The target is a bacterial glycerophosphodiester phosphodiesterase.

Target sequence: MTSIFAHRGHHSQWLENSVAAVASAAEIGADGVEIDVWLTTDKHLVVHHDRIREGRDVAHSTRDQLEGDAPIATLGDVLQAAGQLRINVEIKSTRSPSYNLAVARAVAQYLDASPASSECLVSSFSLAICDEVRRVAPARKVGWLVTRQPSDAVLNQVAASRLTSAHFPFARVNRGVVHRAAALGVELHVWTPNLERDIDRMFELGVGTIITDEVPLAMALRSHLERATDQ

Starting binder sequence: DKELEEFVDFLIELLKLILKEAKKYNDPESKYLYKEFESYLKELEFAKKNGDDDDFFFSETFDQIFYFIEVFFELIFDDDDDDDE

Structure prediction before any mutation:
């Protein structure tokens, strides 16, 4: 059925994108976790959502400069903490094409070199990053994150680029989008339904994956729906 | 460039007002949106303080900001009770 991914880990009691949040997602039984990755100037892959951390630009800092009051997790730290959990690695982009190619290659090469990464997919709002990951790591699952692009054009582009999935805002997904994605062999991931009504609607539509901050709620709703259909 | 600076100043001011309004709501979606708006505000303020950095101001960033603004206004209008009559 629909997979439930913990958005930036399970962070009700933990810092988002932290090792503890990822470990917590595994402990509560999520199907996967979504995390955000940047490349530092000294070539570390760090896990953090915001472009700015404690007054520093993550994309233009060394790892040591980013180690503020708390350590910043690396992709390796998160992979270790996740164990067998599925992982969506979102690669953050800048306006710099050379940075975007560099971070795409770094993530693709790191995951291919890691034996624990077979269940990792990569995602990005940058189609150029998606295409570069596919070029460097042809076996890697890759998803394209979009906001406003017309859904038919997105689904056609994902299929044409031989990407795995299209990642839509949940409000943009309806029965027609689900049917069109299925016809094209494109998986649907939706972000970020956090209200019961919206999570229920995504289960009713049968999307492939939801990425949510409300993992226990989503799991409870899925269990209730499964019991109802089983009678 | 001057037009870009004025537009960035407008966005900073708009996001501050939106954050003040969003703080009034405690549902999980409003909390998520609050964090997204905070993140963009930090980014814009950093770029403004550190001068003209083309790396921060590209069309996809602005599209994402306006998308979240639309989501927020749709959310608060959906919470309006038109049955209060």
């Amino acid at each position: 059925m629909t997979s439930i991914f913990a958005h930036r880990g399970h962070h009700s009691q933990w810092l988002e994108n932290s090792v503890a949040a990822v470990a917590s997602a595994a402990e509560i039984g999520a199907d996967g976790v979504e995390i955000d990755v940047w490349l530092t100037t000294d070539k570390h892959l760090v896990v953090h959502h915001d472009r700015i951390r404690e007054g520093r630009d993550v994309a233009h800092s060394t790892r040591d400069q980013l180690e503020g009051d708390a350590p910043i997790a690396t992709l390796g730290d998160v992979l270790q903490a996740a164990g067998q959990l599925r992982i969506n690695v979102e690669i953050k982009s800048t306006r710099s094409p050379s940075y975007n190619l560099a971070v795409a290659r770094a993530v693709a090469q790191y995951l291919d070199a890691s034996p624990a990464s077979s269940e990792c997919l990569v995602s990005s709002f940058s189609l150029a990053i998606c295409d570069e990951v596919r070029r460097v790591a042809p076996a890697r699952k890759v998803g394209w994150l979009v906001t406003r692009q017309p859904s038919d054009a997105v689904l056609n582009q994902v299929a044409a680029s031989r990407l795995t999935s299209a990642h839509f805002p949940f409000a943009r997904v309806n029965r027609g989008v689900v049917h069109r994605a299925a016809a094209l062999g494109v998986e649907l991931h939706v972000w970020t339904p956090n209200l019961e009504r919206d999570i229920d609607r995504m289960f009713e539509l049968g999307v492939g994956t939801i990425i949510t901050d409300e993992v226990p709620l989503a799991m409870a709703l899925r269990s209730h729906l499964e019991r109802a259909t089983d009678q | 460039d001057k037009e870009l600076e004025e537009f960035v100043d407008f966005l900073i001011e708009l996001l501050k007002l939106i954050l003040k309004e969003a703080k009034k709501y405690n549902d999980p979606e409003s909390k998520y949106l609050y964090k997204e708006f905070e993140s963009y505000l930090k980014e814009l303020e950093f770029a403004k303080k550190n001068g003209d950095d083309d790396d921060f101001f590209f069309s996809e960033t602005f599209d994402q900001i306006f998308y979240f603004i639309e989501v927020f206004f749709e959310l608060i209008f959906d919470d309006d009770d038109d049955d209060d009559e």

All structures here are computed, and the effects on binding are predictions that no experiment has tested.

## Trial 1: positions 46 and 63

With tyrosine in place of the binder's Phe46 and serine in place of Asp63, the design is predicted to perform far worse than the reference (the best design so far, initially the starting binder). Phe46, in helix 2, lies against the target's Ile52, Gly55, Arg56 and Asp57; tyrosine keeps only Ile52 and Asp57. In helix 3, Asp63 grazes the target's Arg148, whereas serine hydrogen-bonds to its Thr147. Either mutation could be responsible.

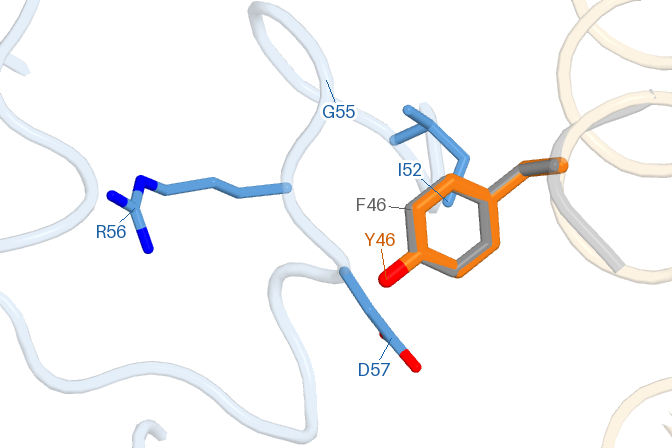
Tyrosine in place of Phe46 near the target's Ile52, Gly55, Arg56 and Asp57, with the old side chain gray, the new orange and target residues blue. These views use one predicted model apiece and draw its polar contacts as dashes; the text counts only contacts that most of the models share.

## Trial 2: positions 55 and 63

When glutamate replaces Asp55 and serine replaces Asp63, predicted affinity falls sharply. Asp55, in a binder loop, forms a salt bridge with the target's Arg51 and a hydrogen bond with its Thr94. The longer glutamate loses both and rests on the target's Arg95. Ser63 again bonds to the target's Thr147; its presence in both setbacks makes it suspect, without proof.

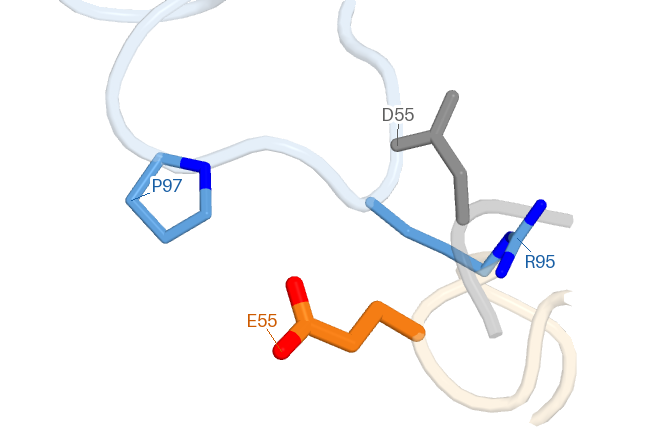
Glutamate in place of Asp55 near the target's Arg95 and Pro97, with the old binder overlaid.

## Trial 3: positions 29 and 46

The variant with glutamine in place of Glu29 and tyrosine in place of Phe46 should, by prediction, bind more tightly, and it becomes the reference. Glu29, in helix 2, touches only the target's Leu195. Glutamine adds the target's Phe170 and Asn194 and hydrogen-bonds to the backbone of Thr192 and Asn194, plausibly because an amide can donate hydrogen bonds where a carboxylate cannot. Tyr46 now keeps all four of phenylalanine's partners. The new contacts point to Gln29, though its effect is not isolated.

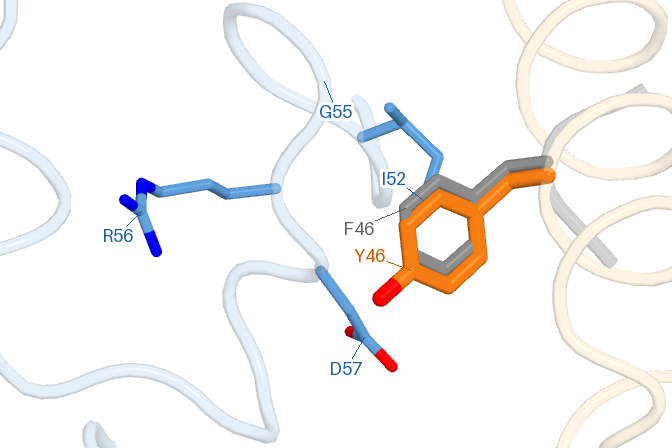
Tyrosine in place of Phe46 near the target's Ile52, Gly55, Arg56 and Asp57.

## Trial 4: positions 32 and 42

With glutamine in place of Tyr32 and arginine in place of Lys42, both in helix 2, modeled performance is far worse. The Tyr32 ring packs against the target's His7 and Thr192, while glutamine only brushes its Arg8 and Asp213. The binder's nearby Pro28 also loses the target's Asn194 and Leu195. Arg42 preserves lysine's salt bridge to the target's Asp50, so the missing ring is the likelier cause.

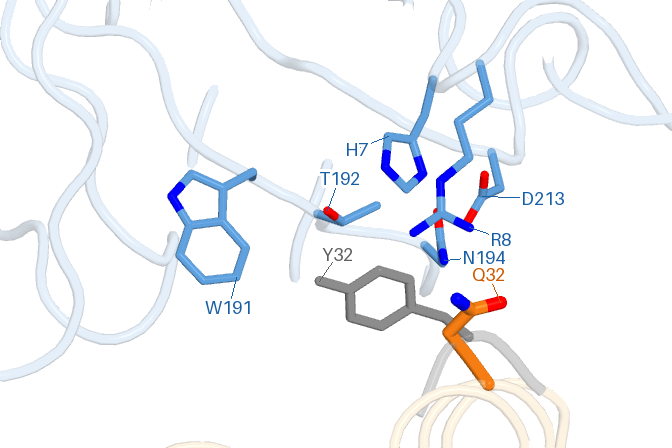
Glutamine in place of Tyr32 near the target's His7, Arg8, Thr192 and Asp213.

## Trial 5: positions 78 and 80

When lysine replaces Asp78 and tryptophan replaces Asp80, predicted affinity holds, and the reference stays. Neither aspartate in the binder's tail has a firm partner. Lys78 approaches the like-charged Arg197 of the target and Trp80 finds no lasting contact, suggesting that the tail contributes little.

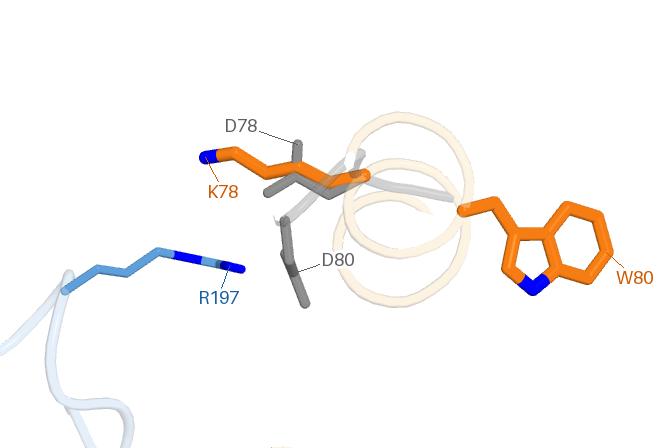
Lysine in place of Asp78 and tryptophan in place of Asp80, with the target's Arg197.

## Trial 6: positions 58 and 78

Serine in place of Phe58, with glutamate in place of Asp78, is expected to tighten binding, and both mutations enter the reference. Loop residue 58 touches the target's Arg95 before and after, and residue 78 remains free. Elsewhere, the binder's Tyr32 regains a hydrogen bond to the target's Thr192, Asp55 reaches the target's Arg95, and Glu60 meets the target's Phe125. A smaller loop residue may let its neighbors settle, but the mutated residues' own contacts do not explain the gain.

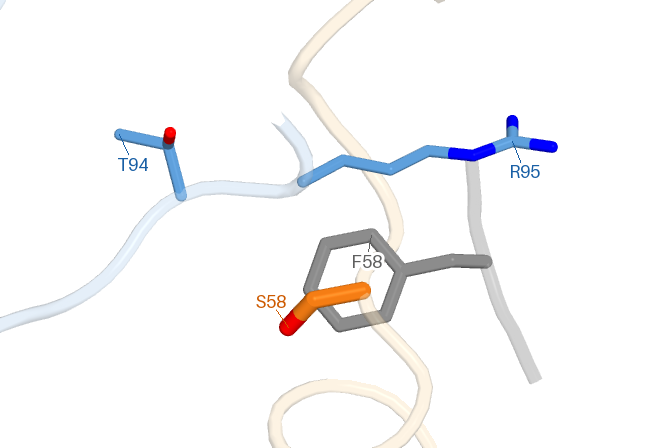
Serine in place of Phe58 near the target's Thr94 and Arg95.

## Trial 7: positions 78 and 85

The variant with arginine in place of Glu78 and aspartate in place of Glu85 is predicted to perform on par with the reference, which is retained. Neither glutamate has a steady partner, nor does Asp85. Arg78 forms a salt bridge with the target's Asp198 but also lies against its Arg197, so attraction and repulsion may cancel.

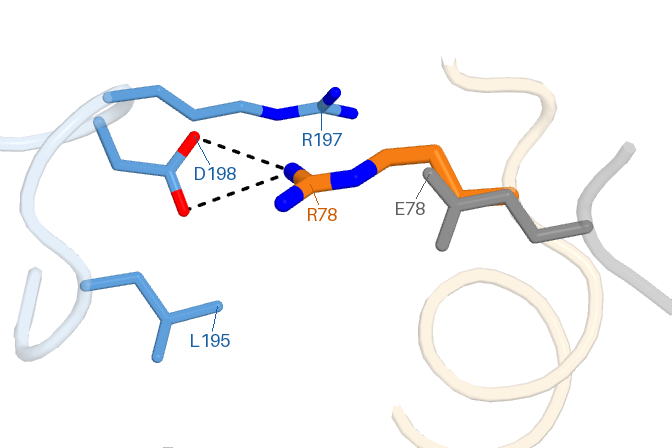
Arginine in place of Glu78 near the target's Leu195, Arg197 and Asp198.

## Trial 8: positions 35 and 54

With arginine in place of Lys35 and glutamate in place of Asp54, computed affinity holds, and neither is adopted. In helix 2, arginine keeps lysine's salt bridge to the target's Glu16 and adds one to its Asp50, a gain perhaps offset by the target's nearby Arg8. Loop residue 54 only skims the target's Arg95 in either form.

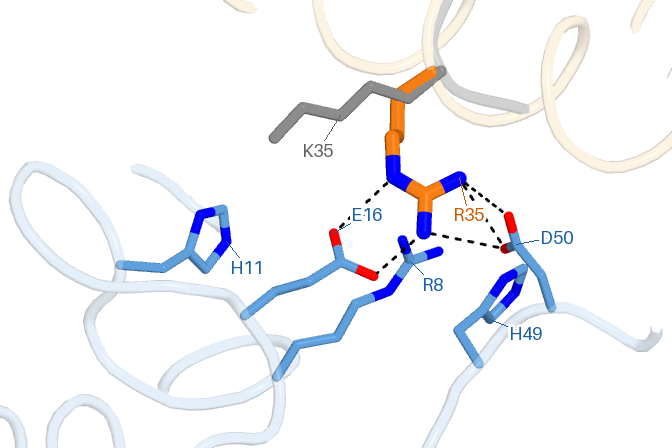
Arginine in place of Lys35 near the target's Arg8, Glu16 and Asp50.

## Trial 9: positions 43 and 55

Tyrosine in place of Glu43, with glutamate in place of Asp55, is expected to weaken binding. Residue 43, in helix 2, rests on the target's Arg51 either way. Asp55 engages the target's Arg51, His60, Thr94, Arg95 and Ser96, but glutamate retains only packing against His60. As in trial 2, an extra methylene seems too much for this polar network.

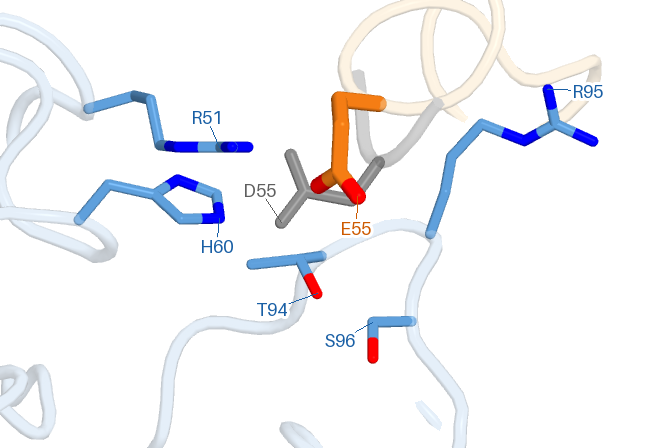
Glutamate in place of Asp55 near the target's Arg51, His60, Thr94, Arg95 and Ser96.

## Trial 10: positions 60 and 63

The variant with isoleucine in place of Glu60 and serine in place of Asp63 performs far worse in the model. Glu60, in helix 3, packs against the target's Phe125 and Ser126, whereas isoleucine just grazes its Thr147. Residue 63 moves from the fringe of the target's Thr147 and Gln149 to its Arg172. The binder docks differently, so blame is hard to assign.

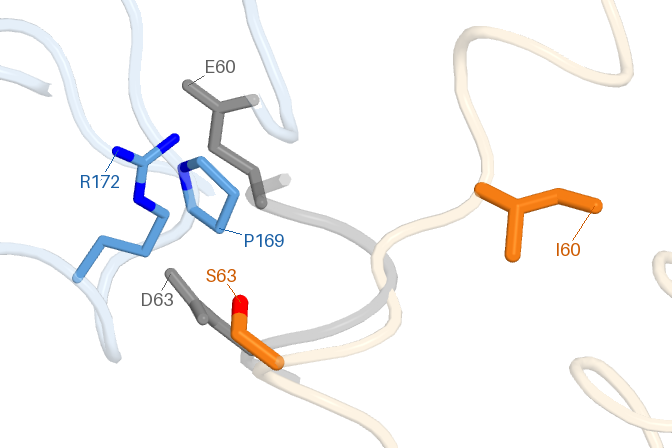
Isoleucine in place of Glu60 and serine in place of Asp63, with the target's Pro169 and Arg172 and the old binder overlaid.

## Trial 11: positions 60 and 64

When isoleucine replaces Glu60 and leucine replaces Gln64, predicted affinity drops steeply. Both helix 3 residues give up the target's Phe125, and the binder again shifts. Leu64 reaches the target's Pro169, Phe170 and Trp191, but this hydrophobic packing apparently cannot make up for the original arrangement.

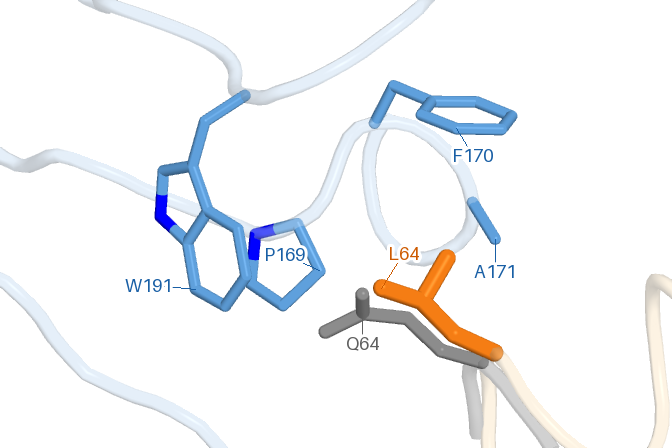
Leucine in place of Gln64 near the target's Pro169, Phe170 and Trp191, with the old binder overlaid.

## Trial 12: positions 32 and 63

Glutamate in place of Tyr32, with isoleucine in place of Asp63, is expected to bind far less tightly. Tyrosine's packing on the target's His7 and Thr192 and its hydrogen bond to Thr192 give way to glancing contacts, including one with the target's acidic Asp213. Residue 63 remains marginal. Alongside trial 4, this suggests that the ring matters, though Ile63 may share the cost.

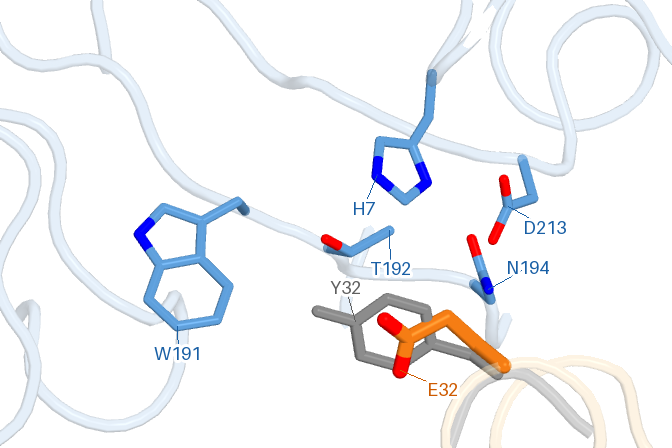
Glutamate in place of Tyr32 near the target's His7, Thr192, Asn194 and Asp213.

## Trial 13: positions 56 and 83

With tyrosine in place of Phe56 and asparagine in place of Asp83, predicted performance matches the reference, which stands. The loop ring stays on the target's Arg51 but trades its Ile52 for His60 and a hydrogen bond to Asp57, seemingly an even exchange. Tail residue 83 has no lasting contact in either form.

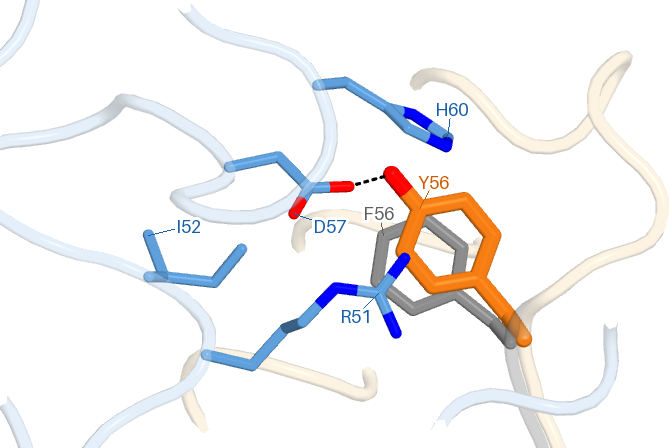
Tyrosine in place of Phe56 near the target's Arg51, Ile52, Asp57 and His60.

## Trial 14: positions 42 and 70

When glutamine replaces both Lys42 and Glu70, modeled affinity holds, and the reference is kept. Their respective salt bridges to the target's Asp50 and Arg148 disappear. Gln42 still hydrogen-bonds to the backbone of the target's Ile52, however, and the binder's Asp63 takes over the bridge to Arg148, which may compensate.

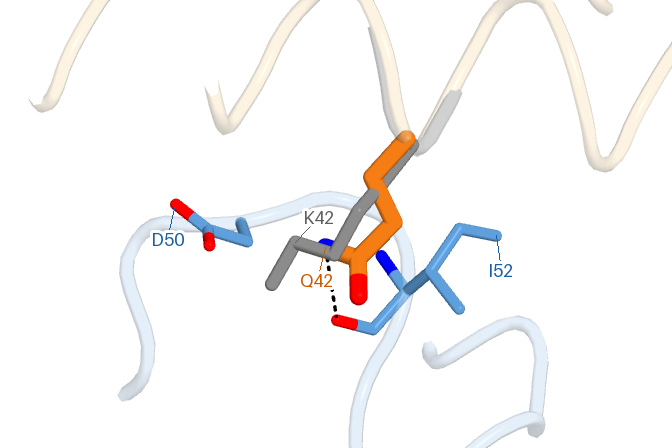
Glutamine in place of Lys42 near the target's Asp50 and Ile52.

## Trial 15: positions 39 and 85

Aspartate in place of Ser39, with threonine in place of Glu85, is predicted to bind less tightly. Ser39, in helix 2, hydrogen-bonds to the target's Asp50. Aspartate bonds to the target's His49 instead and brings negative charge close to its Glu16 and Asp50. Residue 85 stays unengaged, so repulsion is the probable cause.

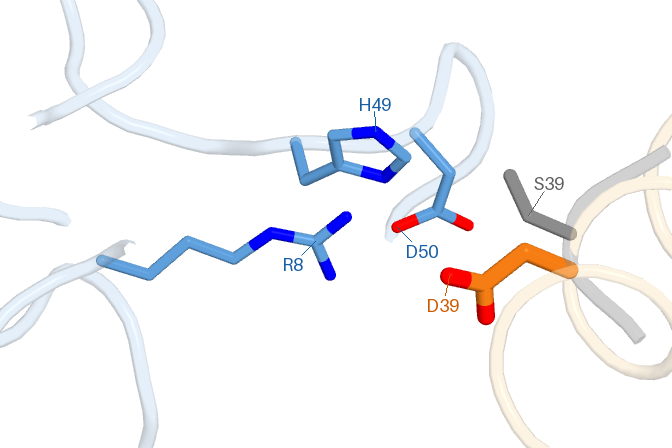
Aspartate in place of Ser39 near the target's Arg8, His49 and Asp50.

## Trial 16: positions 54 and 63

The variant with glutamate in place of Asp54 and asparagine in place of Asp63 is computed to perform like the reference and is not adopted. Previously peripheral, residue 54 gains a backbone hydrogen bond to the target's Arg51 but nears its like-charged Asp57. Asn63, like aspartate, skims the target's Thr147. Charge thus seems dispensable at 63, although shape may matter.

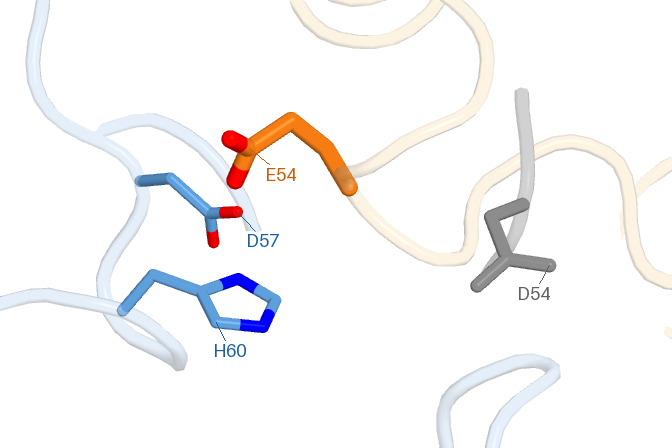
Glutamate in place of Asp54 near the target's Asp57 and His60, with the old binder overlaid.

## Trial 17: positions 60 and 78

When valine replaces Glu60 and threonine replaces Glu78, predicted affinity falls. Valine loses the target's Phe125 and Ser126, while residue 78 stays free. Like isoleucine, valine branches close to the backbone and may lack glutamate's reach.

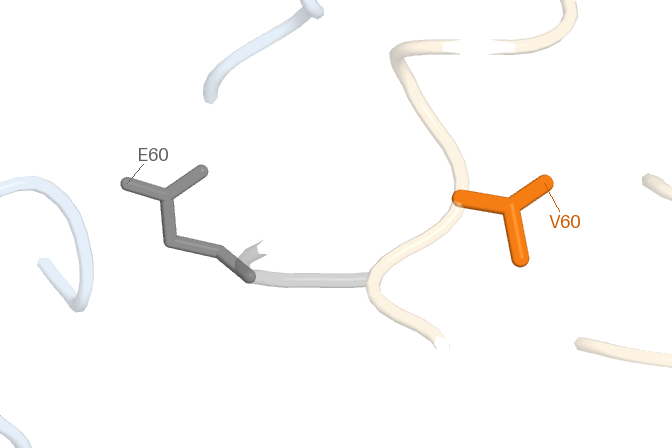
Valine in place of Glu60, with the old binder overlaid and no target residue close enough to draw.

## The resulting design

The best design is that of trial 6, carrying Gln29, Tyr46, Ser58 and Glu78. It is predicted to bind far better than the starting binder, with a confidently modeled interface.

Final sequence: DKELEEFVDFLIELLKLILKEAKKYNDPQSKYLYKEFESYLKELEYAKKNGDDDDFFSSETFDQIFYFIEVFFELIFEDDDDDDE

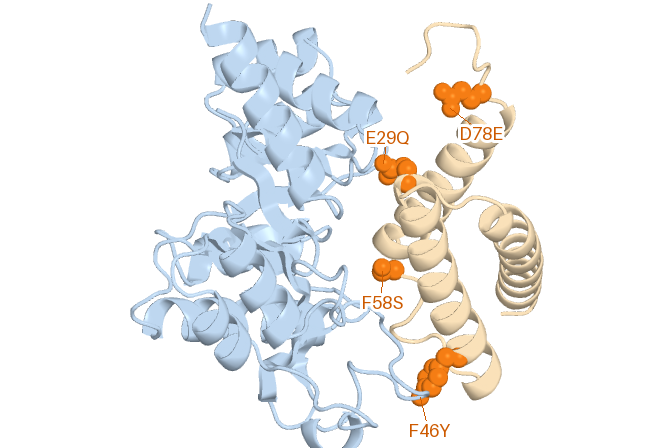
The final complex, with the target pale blue, the binder pale orange and the mutated side chains as orange spheres.

Along helix 2, the predictions favor an amide at 29 for the target's backbone at Thr192 and Asn194, tyrosine at 32 against its His7 and Thr192, and a small, neutral hydrogen-bond donor at 39 for its Asp50. In the loop, they favor a short acid at 55 for the target's Arg51 and His60, and accept either phenylalanine or tyrosine at 56 and serine at 58. In helix 3, they favor long polar side chains at 60 and 64 against the target's Phe125.

Other modeled contacts were never varied: the binder's Glu36 pairs with the target's Arg8, and its Tyr67 and Phe68 rest on the target's Trp191. The tail and the charges at 42 and 70 appear negotiable. Although mutations always came in pairs, the predictions argue against removing the ring at 32, placing an acid at 39, lengthening Asp55, putting valine or isoleucine at 60, or using serine or isoleucine at 63.